# An antibody Fv against a Lachnospiraceae HPt domain

Our target is a histidine-containing phosphotransfer (HPt) domain protein from Lachnospiraceae: MSELLDKCKAYGADVTGAMERFMDDEELYEMCLEQFADDPGFAGLEKAVGEKQYKEAFEHAHALKGVAGNLGLTPLFEAVCELVEPLRAEDYSNIDAEYARIEEERERLNKLIGR

Our starting binder is this antibody Fv: VH: DVQLQESGPSLVKPSQTLSLTCSVTGDSITSDFWSWIRKFPGNRLEYMGYVDHYGWAVYNPSLKSRISITRDTSKNQYYLDLNSVTTEDTATYYCANDDLDYWGQGTLVTVSA VL: DIVLTQSPATLSVTPGNSVSLSCRASQSIRRLLHWYQQKSHESPRLLIKAASTLHSGIPSRFSGSGSGTDFTLSINSVETEDFGMYFCQQNLSQIKTFGGGTKLEIK

Computed backbone of the complex, before any changes:
């Protein structure tokens, strides 16, 4: 019941599910949140979307989906799904807006961990 | 094209562990998420959980403590273990990819004394 | 949990007529809804991705619409091979959920 976990709950994270996967190791969880905020997949996704390399964008987004899910970051996970599924369906008509929502959630993650 | 095939016993006794294997061909299991789904008598489908790109599993809360999903990348297989089964676990079990557009044939598992 | 409610439970139709099947979500899932067909003794077959995108190899008489909480699968001029179960499935959550199904049967 750290201040970080309380902030995560307020953000909308599934802290219960995440702590089960992390065997209640709050220090490990915090380390993984810090590492995820710096995950090169975010830069890779930004580059792929900007260059309209949508198959590469899918691969980066799909990997980010897994990490966000494992960390219980529900708002970010859902924003990533909102990009992943159109990419999987090859519907690129709204990709820039869908990507922008991921950047918004990434900024919320940065604030969550004190950046 | 990706192909999935379930294998394992068709009959399991109550209180035992149901163990199934999904063999994947046409893609590496490290390139997608892989799911287990079951269909009960009466046509109700239940998503059981998945294993992700990194081998981490996420489970339906209704099955937690009883379910384990693991994989073996060298065999290109992933597995379902469901502990302490009852007759209510009688269902057709499917493996599928993340998009649920590739499904195995399904395997009927009956839990009966 | 996101609950998907399908209606009607059973739909009897004469081949050649058109039908619509409903799926309602308990909360907004945007357009992250898939539609499946399942015939007896077969695996589910994906028909529609993301509410309205026709999956490869699916006949154009199938179409999907909706967003948010209300979704519709339409079959124009039902054919005899279309009889079976139809399921919707939400793809927003980590733990996906399915509707209870609609049985399409010959009238």
């Amino acid at each position: 019941m750290s201040e970080l976990l309380d902030k995560c709950k307020a953000y909308g994270a599934d802290v219960t599910g995440a702590m089960e996967r992390f065997m209640d190791d709050e220090e490990l969880y915090e380390m993984c949140l810090e590492q995820f905020a710096d995950d090169p997949g975010f830069a890779g996704l930004e580059k792929a979307v900007g260059e309209k390399q949508y198959k590469e964008a899918f691969e980066h987004a799909h990997a980010l989906k897994g990490v966000a899910g494992n960390l219980g970051l529900t708002p970010l996970f859902e924003a990533v799904c909102e990009l992943v599924e159109p990419l999987r369906a090859e519907d690129y008509s709204n990709i820039d807006a869908e990507y922008a929502r991921i950047e918004e959630e990434r900024e919320r993650l940065n604030k969550l961990i004190g950046r | 094209d990706v192909q999935l095939q379930e294998s394992g016993p068709s009959l399991v006794k109550p209180s035992q562990t149901l163990s199934l294997t999904c063999s994947v061909t046409g893609d590496s299991i490290t390139s997608d998420f892989w799911s287990w789904i079951r269909k009960f008598p009466g046509n109700r489908l239940e998503y059981m959980g998945y294993v992700d790109h990194y081998g981490w599993a996420v489970y339906n809360p209704s099955l937690k403590s009883r379910i384990s999903i693991t994989r073996d990348t060298s065999k290109n297989q992933y597995y379902l273990d469901l502990n302490s089964v009852t007759t209510e676990d009688t269902a057709t079990y499917y493996c599928a990819n993340d998009d649920l557009d590739y499904w195995g044939q399904g395997t009927l598992v009956t839990v009966s004394a | 949990d996101i609950v998907l409610t399908q209606s009607p439970a059973t739909l009897s139709v004469t081949p050649g007529n058109s039908v619509s099947l409903s799926c309602r979500a308990s909360q907004s899932i945007r357009r992250l809804l898939h539609w499946y067909q399942q015939k007896s003794h077969e695996s589910p077959r994906l028909l529609i991705k993301a509410a309205s995108t026709l999956h490869s190899g699916i006949p154009s008489r199938f179409s999907g619409s909706g967003s948010g909480t209300d979704f519709t699968l339409s079959i124009n001029s039902v054919e005899t091979e279309d009889f079976g179960m139809y399921f919707c499935q939400q793809n927003l959550s980590q733990i996906k959920t399915f509707g209870g199904g609609t049985k399409l049967e010959i009238k």

Binder residues carry H: for the heavy chain or L: for the light, numbered sequentially along each chain, and target residues have no prefix. Nothing here has been made or tested, so every structure and outcome is a prediction.

The site is mostly helical. The heavy chain covers H62 to N70 and reaches E20 and R21. The light chain lies along an acidic stretch containing E78, E82 and E85, and R88 faces CDR-H3. At each step we edit the current lead and compare the result with it.

## The light chain along the acidic helix

We begin with L:L32Y. This CDR-L1 leucine rests against C81, E82 and E85. The variant is likely to bind far less avidly than the starting design. No reliable pose emerges, so we have no contacts to inspect, but the ring may be too bulky for the space.

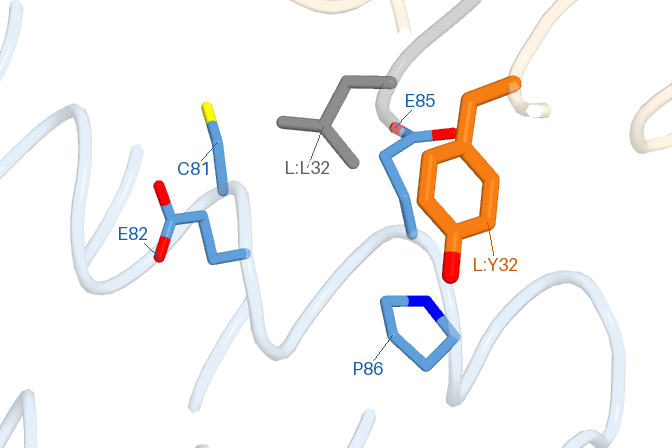
Here is L:L32Y beside C81, E82, E85 and P86, with the old side chain gray, the new one orange and target residues blue, as in every close-up. In every panel, a dashed line is a polar contact in that particular model; only those that persist from model to model count as bonds in the text.

Next, L:L32Q puts a polar side chain of similar size against that patch. In the current lead, it shifts predicted binding sharply downward. Glutamine only grazes E82 and E85, and the neighbouring L:R31 loses its salt bridges to D91 and E98. The patch seems to prefer a hydrophobic partner.

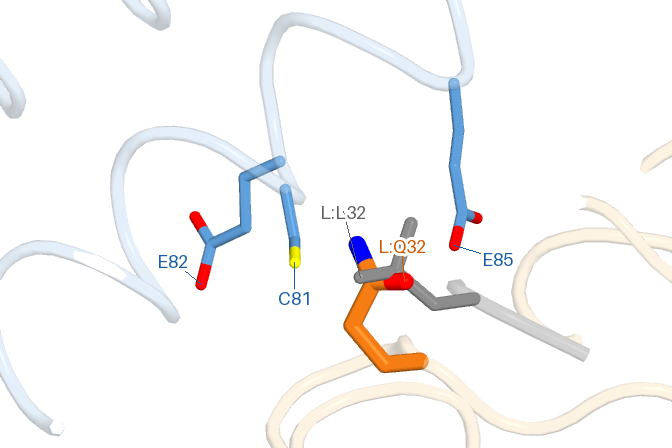
L:L32Q is shown with C81, E82 and E85.

What about L:L32G, which removes the side chain altogether? We expect it to lower binding, though less severely. Glycine makes no lasting contact, while L:L92 now meets C81 and E82, and L:H34 hydrogen-bonds to E85. Those neighbours may partly cover the gap, but we keep the leucine.

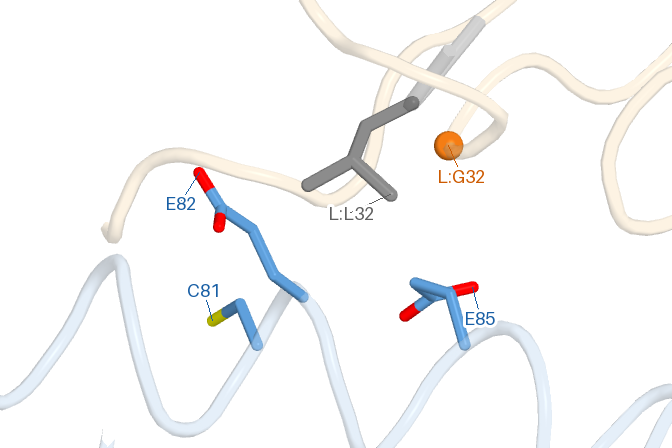
L:L32G is shown with C81, E82 and E85.

Now take L:L92Y in CDR-L3, where leucine lies against E78. The computed verdict is an impaired binder. Tyrosine keeps that contact and adds a hydrogen bond to E78, but L:L32 loses C81 and L:R31 loses its bridge to D91. The ring probably unsettles CDR-L1 at a cost the new bond cannot repay.

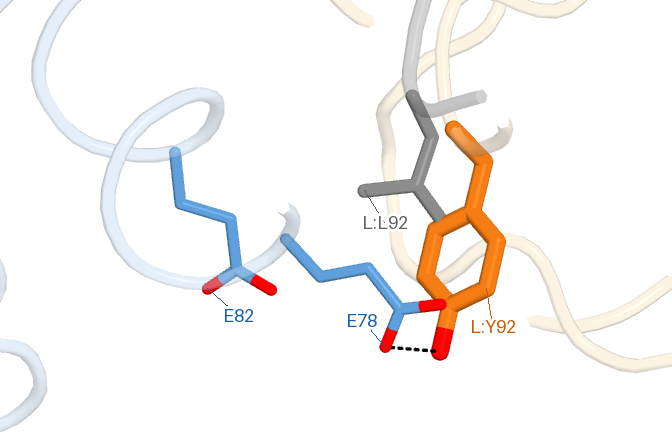
L:L92Y is shown with E78 and E82.

The next step is L:R30K/L:T53V. The CDR-L1 arginine forms a salt bridge with E82 but sits near the positive R101, and the CDR-L2 threonine touches A89. The predicted effect on binding is positive, and this becomes the current lead. Both new residues keep the old contacts, and L:R31 now also lies against P86. Valine may suit an alanine's methyl group better than threonine does, though we cannot divide the credit between the edits.

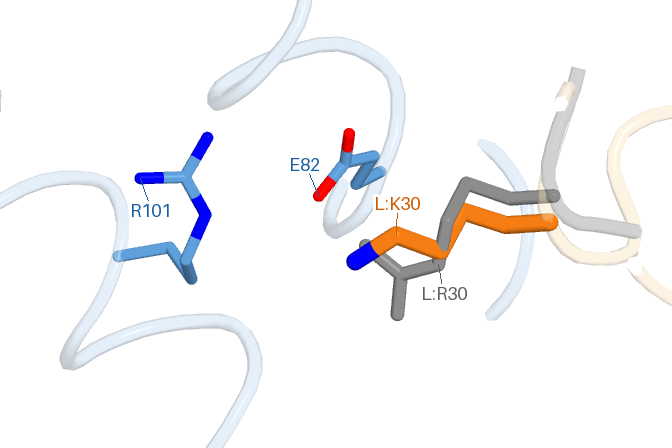
L:R30K is shown with E82 and R101.

## Where heavy and light loops share the site

Consider H:Y54K/L:N91S. The CDR-H2 tyrosine brushes A63 and V67, while the CDR-L3 asparagine lies against E85 and hydrogen-bonds to it. Were the binder to take on both, we would expect improved binding, so we carry them forward. Lysine only skims V67, serine touches E85 without the hydrogen bond, and H:H53 lets go of H62. These contacts do not explain the gain.

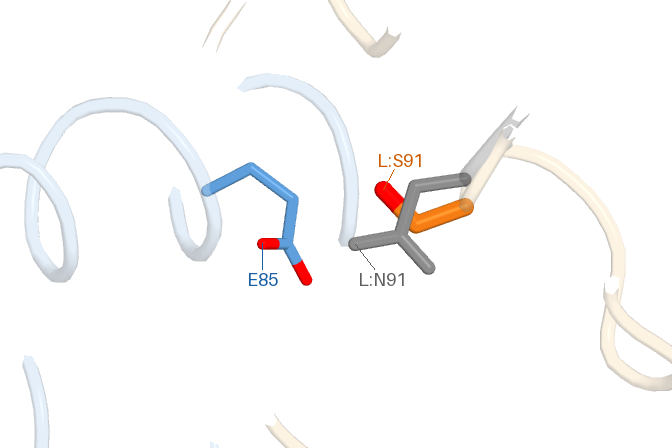
L:N91S is shown with E85.

Then comes H:D32N/L:Q94E. The CDR-H1 aspartate hardly reaches H62. The CDR-L3 glutamine rests on G69 and F77 and hydrogen-bonds to the G69 backbone. This variant is likely to bind much less avidly than the current lead. Asparagine remains marginal, and glutamate keeps the packing without the hydrogen bond. A negative charge beside a backbone and an aromatic ring could be costly, although the heavy-chain edit may contribute.

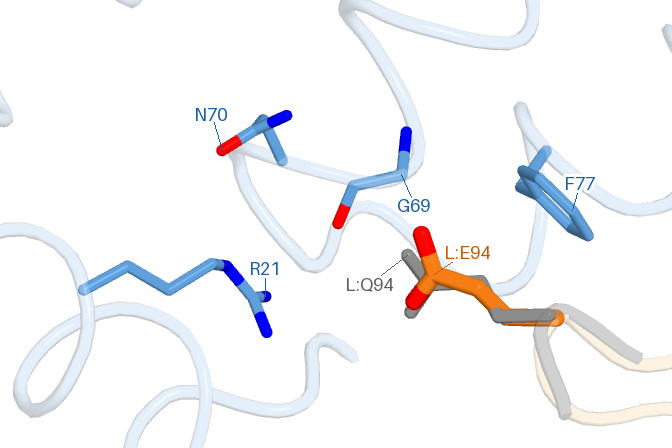
L:Q94E is shown with R21, G69, N70 and F77.

In H:F33S/L:V53I, we replace the CDR-H1 phenylalanine that covers H62, K65 and G66, along with the valine on A89. Placed in the current lead, the pair shifts predicted binding steeply downward. The complex has no dependable pose. I suspect the lost ring, since glycine leaves a helix surface open for a large side chain to lie on, but neither edit is tried alone.

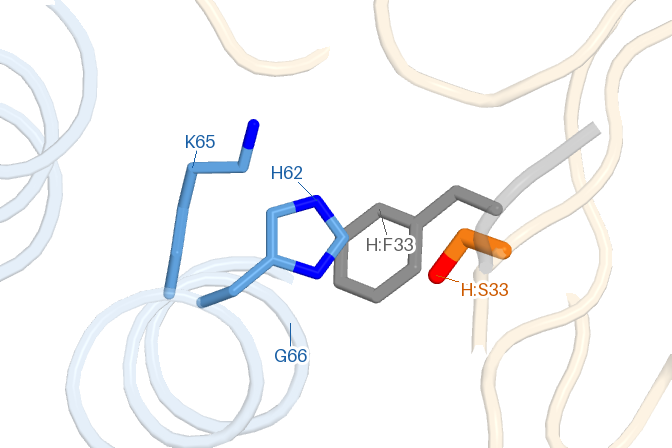
H:F33S is shown with H62, K65 and G66.

Next is H:D52N/L:L92M. The CDR-H2 aspartate just grazes G66, and the leucine is our contact with E78. Introducing these is expected to leave binding about the same, so the current lead stays. Asparagine hydrogen-bonds to the G66 backbone, its loop neighbours gain contacts with G66 and V67, and H:W56 loses F22. Methionine still meets E78, perhaps because a flexible chain fits where tyrosine's rigid ring is awkward.

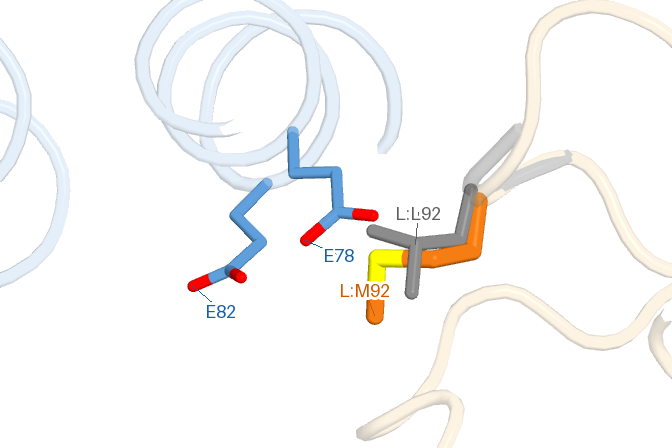
L:L92M is shown with E78 and E82.

With H:D52Y/L:L32F, aromatic rings replace that aspartate near G66 and the leucine on C81, E82 and E85. The predicted verdict is a badly impaired binder. We get no trustworthy pose. This echoes tyrosine at L:32 and suggests crowding there, though the ring at H:52 could also be responsible.

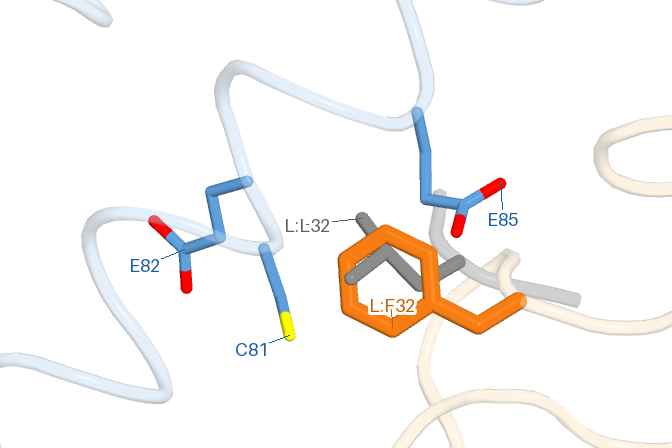
L:L32F is shown with C81, E82 and E85.

## CDR-H3 beside R88

Now consider H:D99G alone. This aspartate lies against R88 and forms a salt bridge with it, but is also close to the negative E85. The computed effect on binding is positive, and the variant becomes the current lead. Glycine scarcely touches R88, and L:V53 gains contact with D91. Since H:D98 already pairs with R88, a second acid may bring more repulsion from E85 than it is worth. Glycine might also relax the loop.

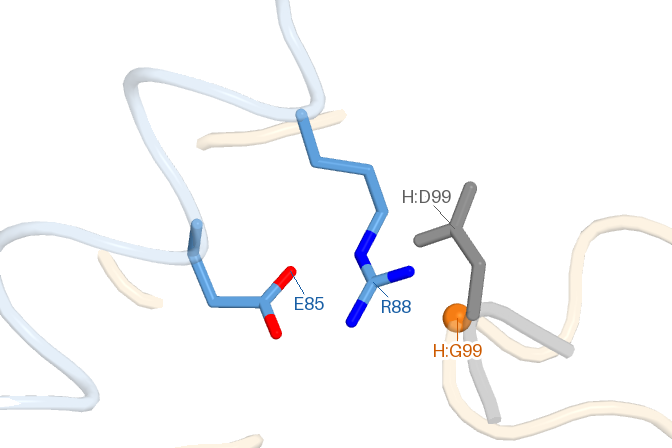
H:D99G is shown with E85 and R88.

## CDR-L1 at the edge of the site

We turn to L:R31N. The arginine lies on P86 and forms salt bridges with D91 and E98. Were the binder to take on this edit, we would predict essentially no change in binding, so we do not adopt it. Asparagine only brushes P86, and both bridges go. They may be exposed enough that water serves these charges nearly as well.

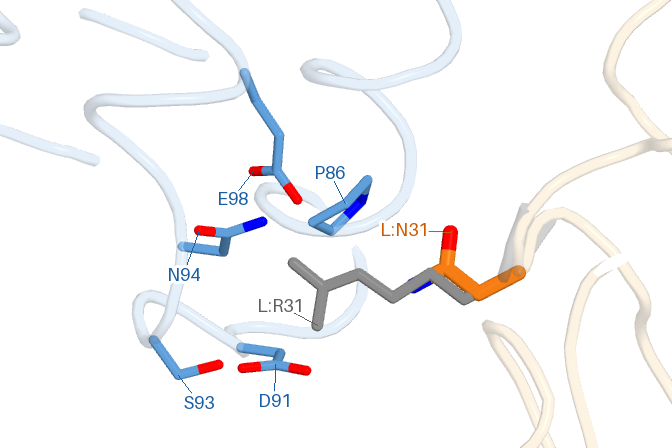
L:R31N is shown with P86, D91, S93, N94 and E98.

L:R31Y/L:Q94L changes that arginine together with the glutamine on G69 and F77. The variant is likely to bind about as well as the current lead, which we keep. Tyrosine lies on P86 and hydrogen-bonds to E98 and the E82 backbone. Leucine retains G69 and F77 without the backbone hydrogen bond. Unless the edits offset each other, that bond is dispensable, and charge is the likelier problem with glutamate at L:94.

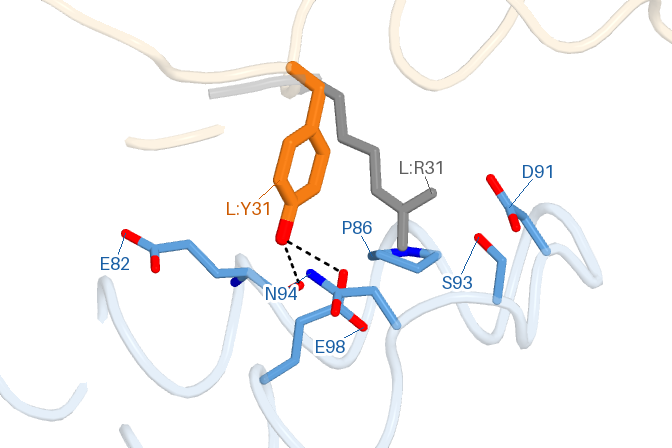
L:R31Y is shown with E82, P86, D91, S93, N94 and E98.

H:A57Q/L:R31S pairs a change at a CDR-H2 alanine that skims R21 with another at the bridging arginine. Placed in the current lead, these leave predicted binding roughly where it is, and we pass them over. Glutamine also only skims R21, and serine makes no persistent contact. Both positions appear peripheral.

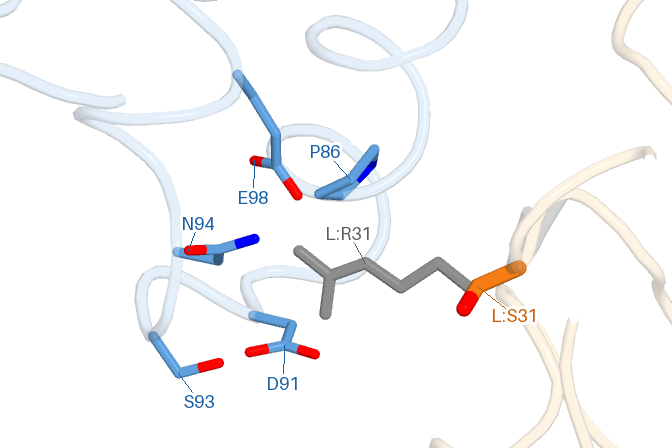
L:R31S is shown with P86, D91, S93, N94 and E98.

H:H53L/L:R31H replaces the CDR-H2 histidine on A63 and, again, the arginine. Introducing them is expected to leave binding intact, and the current lead stands. Leucine touches both H62 and A63, while the new histidine finds no stable partner. As in the other L:31 variants, L:V53 loses D91, apparently at little cost.

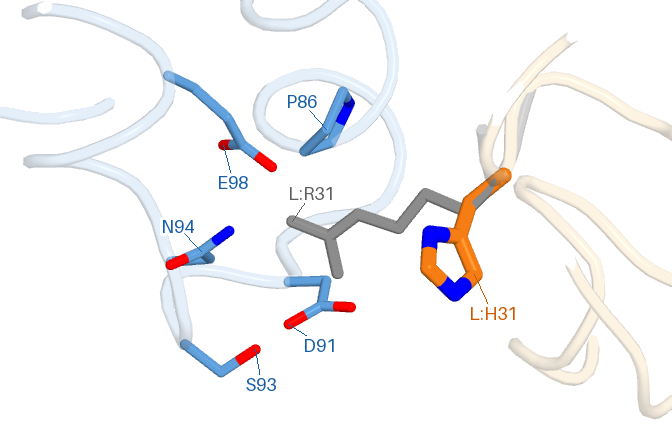
L:R31H is shown with P86, D91, S93, N94 and E98.

## What this target wants

The best design overall carries H:Y54K/H:D99G/L:R30K/L:T53V/L:N91S and is predicted to bind far better than the start, with a confidently modelled interface: VH: DVQLQESGPSLVKPSQTLSLTCSVTGDSITSDFWSWIRKFPGNRLEYMGYVDHKGWAVYNPSLKSRISITRDTSKNQYYLDLNSVTTEDTATYYCANDGLDYWGQGTLVTVSA VL: DIVLTQSPATLSVTPGNSVSLSCRASQSIKRLLHWYQQKSHESPRLLIKAASVLHSGIPSRFSGSGSGTDFTLSINSVETEDFGMYFCQQSLSQIKTFGGGTKLEIK

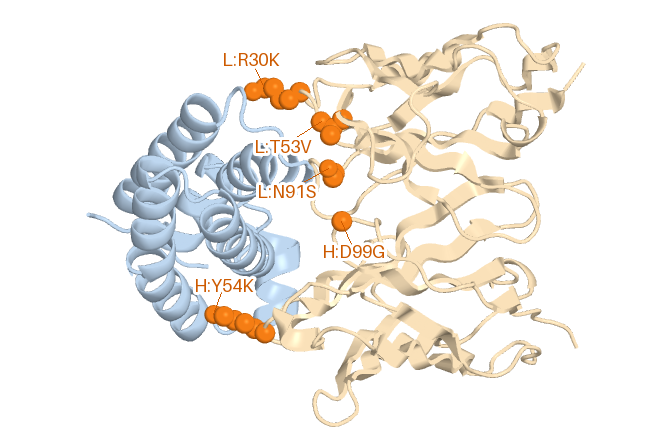
The whole final complex shows the target in pale blue and the binder in pale orange, with side chains that differ from the start as orange spheres.

The predictions favor leucine at L:32, against C81, E82 and E85, over aromatic, polar or absent side chains. They favor leucine or methionine over tyrosine at L:92, beside E78. Less certainly, since the evidence comes from paired edits, they favor phenylalanine at H:33 over H62, K65 and G66, and an uncharged residue at L:94 against G69 and F77.

The best design keeps salt bridges from H:D98 to K65 and R88, from L:K30 to E82, and from H:K64 to E20, though no step isolates their value. Lysines at L:30 and H:54, valine at L:53 and serine at L:91 are supported only in the pairs that introduce them. L:31 accepts very different side chains.

The predictions argue against crowding the acidic helix with rings at L:32 or L:92, and against a second acid near E85 at H:99, where they favor glycine. On this surface, modelled binding seems to depend more on snug fit and the surrounding charges than on extra hydrogen bonds or salt bridges.